# A helical minibinder against the glucose transporter subunit IIA

The site on subunit IIA of the Bacillota PTS glucose transporter mixes exposed hydrophobic side chains with histidines and acidic groups. A binder has to cover the greasy surface while giving a partner to any polar group that it shuts off from water. The candidate here is a helical minibinder of 75 residues. All structures and effects on binding described below are computed predictions, with no laboratory test behind them.

Target sequence: MFFLKNHVEKVKIENIKSNEVYAPVEGEVIPLDEVDDAVFSEKILGDGVAVEPDKGEIYSPVKGTVSVVFPTKHVVGITTEEGANIILHIGIDTVELKGKGFDVKVEQGDKVEAGQLLMKINLPFIRKHHPATVMVILEKTDEFKVACTRDKQIRAGGRLLTLERII

Starting binder: MSKEEFFEKFLEMAKEVYEEAFGADEEEFYKLLSNPKVQEKFLELFEKMYKKGIEEFSKTSADMMILPLILVLQE

This is the structural model for those sequences.
Amino acid sequence: MFFLKNHVEKVKIENIKSNEVYAPVEGEVIPLDEVDDAVFSEKILGDGVAVEPDKGEIYSPVKGTVSVVFPTKHVVGITTEEGANIILHIGIDTVELKGKGFDVKVEQGDKVEAGQLLMKINLPFIRKHHPATVMVILEKTDEFKVACTRDKQIRAGGRLLTLERII
Amino acid sequence: MSKEEFFEKFLEMAKEVYEEAFGADEEEFYKLLSNPKVQEKFLELFEKMYKKGIEEFSKTSADMMILPLILVLQE
């Protein structure tokens, strides 16, 4: 039945703007410089923020194209039409889980809407082994600068980052 | 640790994480690095870490370093 096949689970986002990045999970907002990993805290890869998840539904932070899904499923990259690369890294050292606990709903090349479900993660299982902290990173900081929310707690689909192209 | 010794450690960790994350072997990793754009990006990331004095990194750091290498191939 085509109707059932086309039903995509989404979170509601009001007044979507192409220069905004929305929270992929609800939870506690953690400044990137407070993440216990120097590559993230020193912004080697890029700028962004982390969210300590309260729930296991992971939604797309932007409208765009899925540029990569790691076979171990803990990393998803999305490229916007504006050329911003947004990276979701789920957990710390979660490559070691070898995809266990990650139920990914998308694949490389898929077009996604902001708030579209990307995956469901098994938080209790992941947390037996690793922190489940979700890093939301803008990779191309030479083309865009980011302003992060001042909120300490965010809902899925809340405004997390605002992007400004550097000319 | 010398810059050369740190580079060898950085390279080995990147290889191990690529193999783990992608189910790849050593040949596939060095094929990735054979691309000049990938080499340039890899060295850029190494220099950033070295300049910051970052001498320890997790598998998370390493797998995030692999991501830009893959993304540059899509450009």

Each variant is built from and compared with the reference, the best design so far. Substitutions always refer to the binder.

## The middle of helix 4

If you make D63→A in the starting binder, predicted binding goes down. Binder D63, in helix 4, hydrogen-bonds to the target's H74 and H89, whereas alanine only grazes them. A carboxylate suits histidines that can donate hydrogen bonds, and its removal probably leaves them covered but poorly satisfied. Aspartate stays.

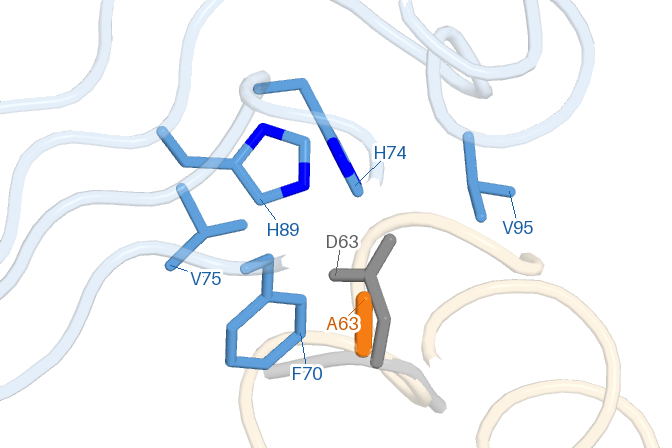
D63→A near target F70, H74 and H89, with the old side chain in gray, the new one in orange and target residues in blue. The close-ups each come from a single predicted structure, whose polar contacts are dashed; the discussion ignores those that don't recur across predictions.

The M65→A variant is also predicted to be a weaker binder, and is dropped. Binder M65 merely brushes the target's V39 and I44, so lost direct contact explains little. Further along the helix, binder L67 shifts from target V68 to V75, and binder L71 leaves target N85. The methionine may help to hold the helix in position.

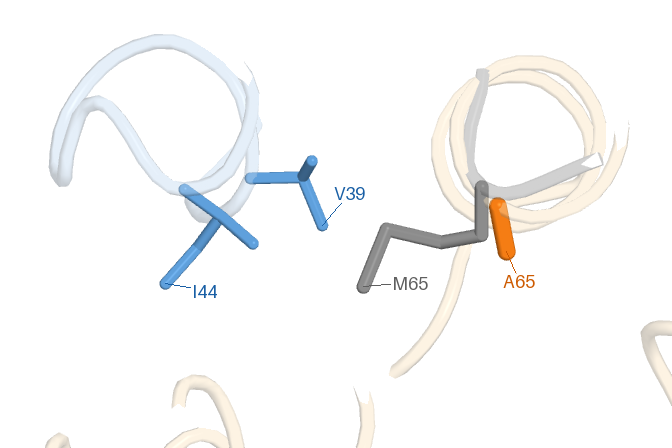
M65→A beside target V39 and I44.

Per the model, M64→V + L67→A probably boosts affinity. Binder V64 keeps the methionine's contacts with target F40, L45 and H89 but gives up I87, while binder A67 keeps target F70 and I87 but gives up V68. Meanwhile, binder S61, P68 and I70 gain contacts with target F40, I87 and V68, respectively. Smaller side chains may let the helix settle closer, although neither substitution can be credited alone. This variant becomes the reference.

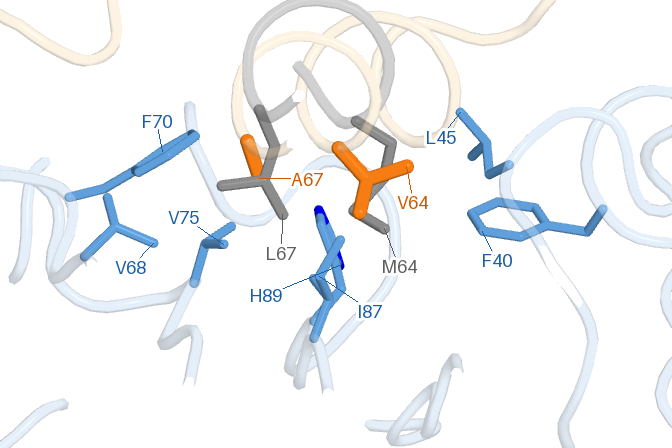
M64→V + L67→A among target F40, L45, V68, F70, I87 and H89.

## The patch around target F70

F22→T seems to diminish predicted affinity sharply. From helix 1, binder F22 lies against the target's F70 and P71, whose rings offer good surfaces to an aromatic partner. Threonine loses F70 and scarcely reaches P71, and contacts along helix 4 shift too. A short, polar side chain apparently cannot cover this patch, so phenylalanine is retained.

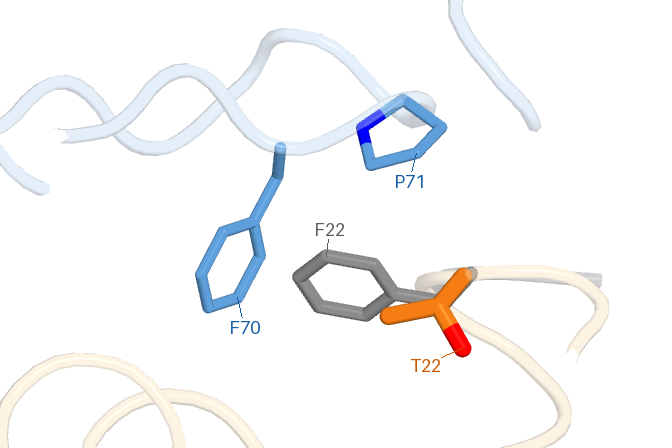
F22→T next to target F70 and P71.

If you make I66→T, predicted binding stays about the same. Either residue touches target F70 from helix 4, although binder D63 loses some packing against target H89 in the variant. Threonine is branched like isoleucine and keeps a methyl group, which may be enough for this contact. The reference is unchanged.

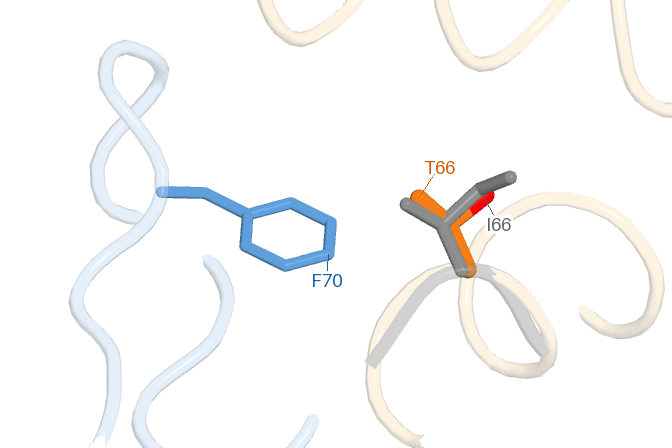
I66→T beside target F70.

## The entrance to helix 4

The S58→N variant is the weaker binder in the prediction. Binder S58, in the loop before helix 4, hydrogen-bonds to target D37 through both backbone and side chain; asparagine makes no lasting contact. Binder T60 and S61 pick up bonds to D37, but binder M49 and I54 lose hydrophobic contacts, and binder E56 approaches the like-charged target E42. The small serine probably sets the lie of the whole loop, and it is kept.

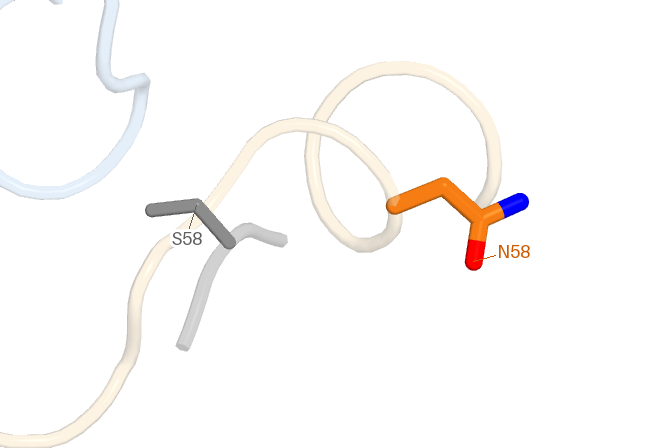
S58→N, with the old binder laid onto the new pose and no target residue close enough to be drawn.

According to the model, T60→N probably lowers affinity. Binder T60 rests against target F40 and H89 and hydrogen-bonds to both the side chain and the backbone of target D93. Asparagine gains a bond to H89, but loses F40 and keeps only its backbone bond to D93. Threonine's pairing of a methyl with a hydroxyl appears better matched to this boundary between greasy and acidic surface, and the variant is set aside.

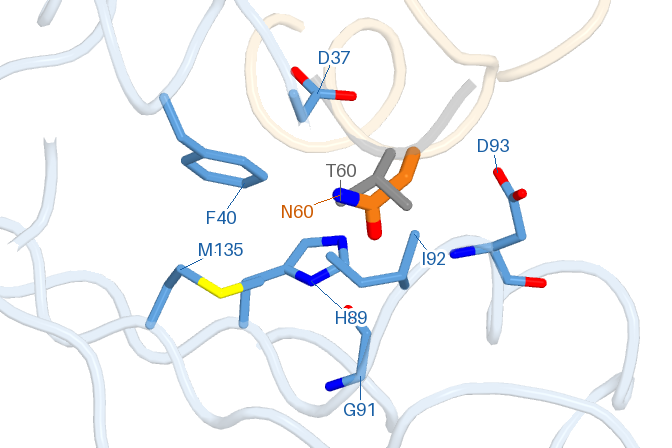
T60→N near target F40, H89, I92 and D93.

## The target's strands and the binder's scaffold

A67→P seems to leave predicted affinity intact. Binder P67 still touches target F70 and trades target I87 for V75, while other contacts are gained and lost around the edge. Proline usually strains a helix, but its compact, nonpolar ring is apparently accommodated here. The reference keeps alanine.

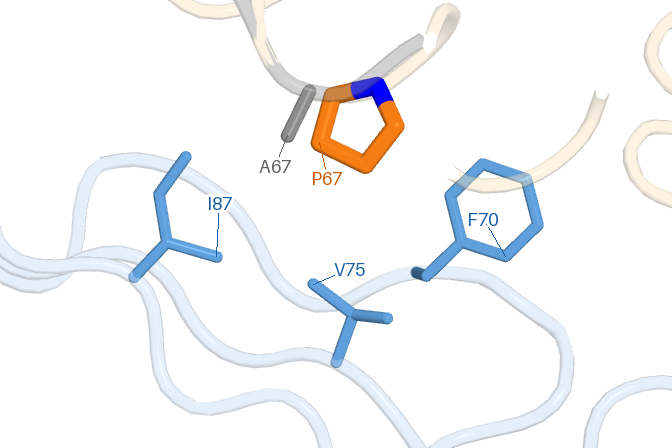
A67→P facing target F70, V75 and I87.

If you make F6→L, predicted binding goes up. Neither residue at this helix 1 position has a persistent contact with the target, although binder I54 and M65 now reach target V39. The gain has no direct explanation in the contacts and may reflect repacking within the binder. Leucine is carried forward.

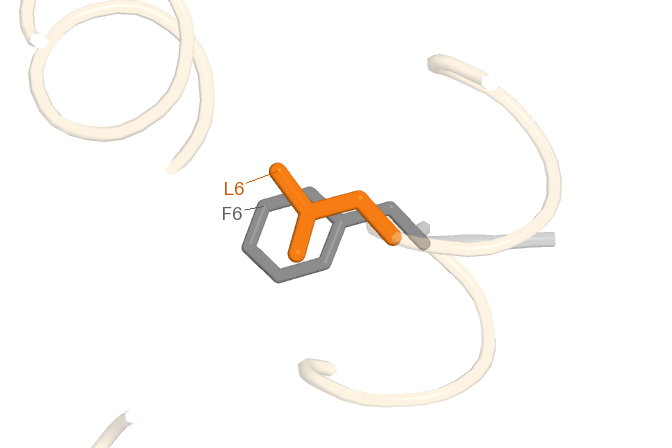
F6→L, with no target residue close enough to be drawn.

The P68→Q variant is predicted to be a much stronger binder. Like proline, binder Q68 lies against target I87 and E139, but it adds a hydrogen bond to the backbone of target L45. Elsewhere, the binder's own L45 gains contact with target I44 and L45, and binder D63 with target F70, while binder M65 loses contacts. The new bond plausibly anchors the helix, and replacing proline also restores a backbone NH that may steady it. This variant is the new reference.

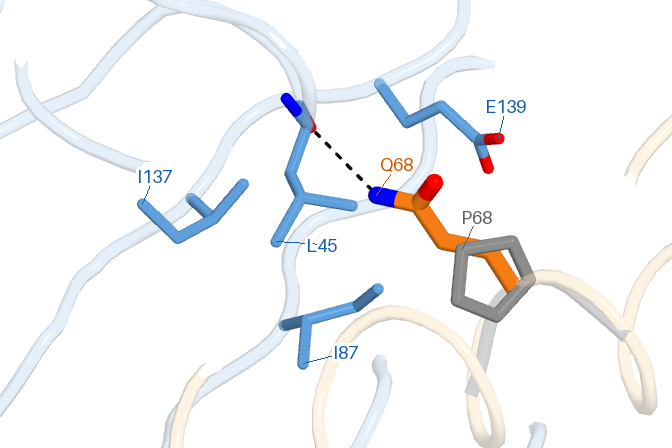
P68→Q among target L45, I87, I137 and E139.

## Charged partners and the hydrophobic floor

Per the model, S61→D + E75→K probably does little to affinity. Binder S61 hydrogen-bonds to target D37, and binder E75 forms a salt bridge with target K140; the substitutions replace both interactions with like-charge pairs. The contacts do not explain why this costs so little, though water may screen the charges. Neither substitution is adopted.

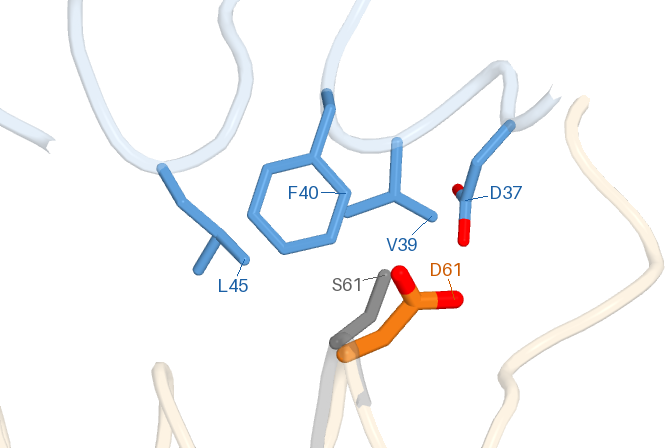
S61→D near target D37, V39, F40 and L45.

V64→Y + Q74→L seems to diminish predicted affinity. Binder Y64 keeps the valine's hydrophobic partners, reaches target M135 and hydrogen-bonds to the backbone of target I87. Binder L74 touches target S67 but cannot make the glutamine's hydrogen bond to its backbone. Binder L45, Q68 and L71 all lose contacts, so the bulky ring may prop the helix away. The lost bond could equally be responsible, since the substitutions come together. Both are discarded.

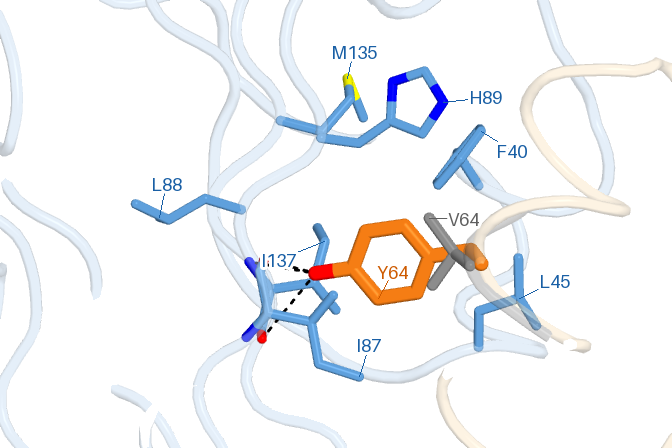
V64→Y among target F40, L45, I87, H89, M135 and I137.

## The rim

If you make F57→Y, predicted binding stays put. Either ring at this binder loop position only skims target V39, and the added hydroxyl finds no partner on the target. Small changes nearby appear to balance out, and phenylalanine remains.

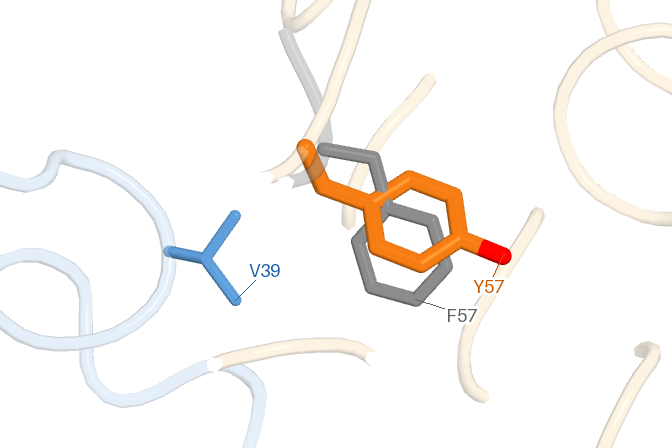
F57→Y beside target V39.

The E20→A variant is predicted to be neither stronger nor weaker. Binder E20, in helix 1, touches target V95 and E96 and forms a salt bridge with target K98, while alanine hardly meets the target. An exposed ion pair often gains little over hydration of the separate charges, which may be the case here. The reference stands.

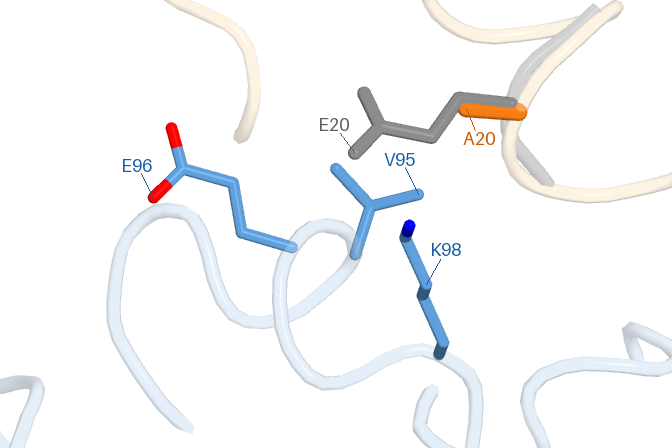
E20→A near target V95, E96 and K98.

In the model, Q74→K probably does not alter affinity. Near the end of helix 4, binder K74 preserves the glutamine's hydrogen bond to the backbone of target S67 and adds contact with that residue. Both side chains are long, flexible donors, which may make them interchangeable. Glutamine is kept.

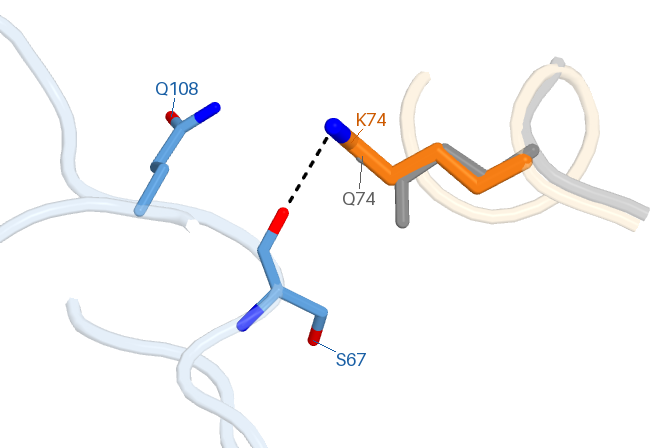
Q74→K near target S67 and Q108.

## What the site asks of a binder

The best design carries F6→L + M64→V + L67→A + P68→Q. Its modelled interface is confident, and it is predicted to bind far better than the starting binder.

Final binder: MSKEELFEKFLEMAKEVYEEAFGADEEEFYKLLSNPKVQEKFLELFEKMYKKGIEEFSKTSADVMIAQLILVLQE

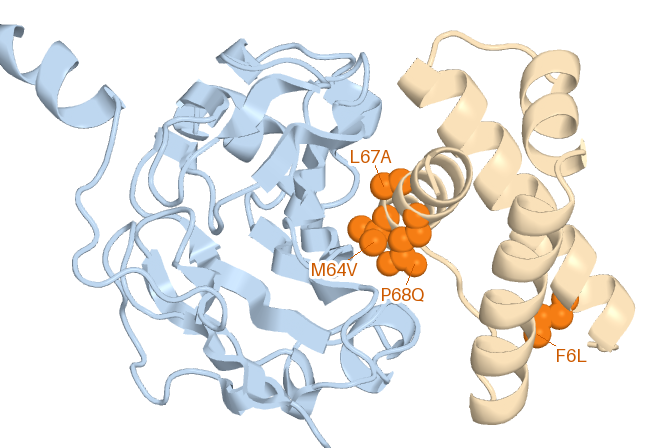
The final complex, with the target in pale blue, the binder in pale orange and side chains that differ from the start as orange spheres.

The predictions favor a binder whose helix 4 lies closely across target F40, L45 and I87, with compact nonpolar residues at binder positions 64 and 67, a preference seen for the pair together. They also favor an aromatic ring at binder position 22 to cover target F70 and P71. The polar anchors are specific: binder S58 for target D37, T60 for target D93, D63 for target H74 and H89, and Q68 for the backbone of target L45. Binder L6 and M65 seem to help indirectly.

The changes to avoid are shrinking binder residue 22, 63 or 65, putting asparagine at 58 or 60, and combining a bulky ring at 64 with a nonpolar residue at 74. Binder positions 20, 57 and 66 tolerate the substitutions tried, as do 61 and 75 when changed together, and 74 accepts another hydrogen-bond donor. In these predictions, close fit and well-placed hydrogen bonds matter more than salt bridges at the rim.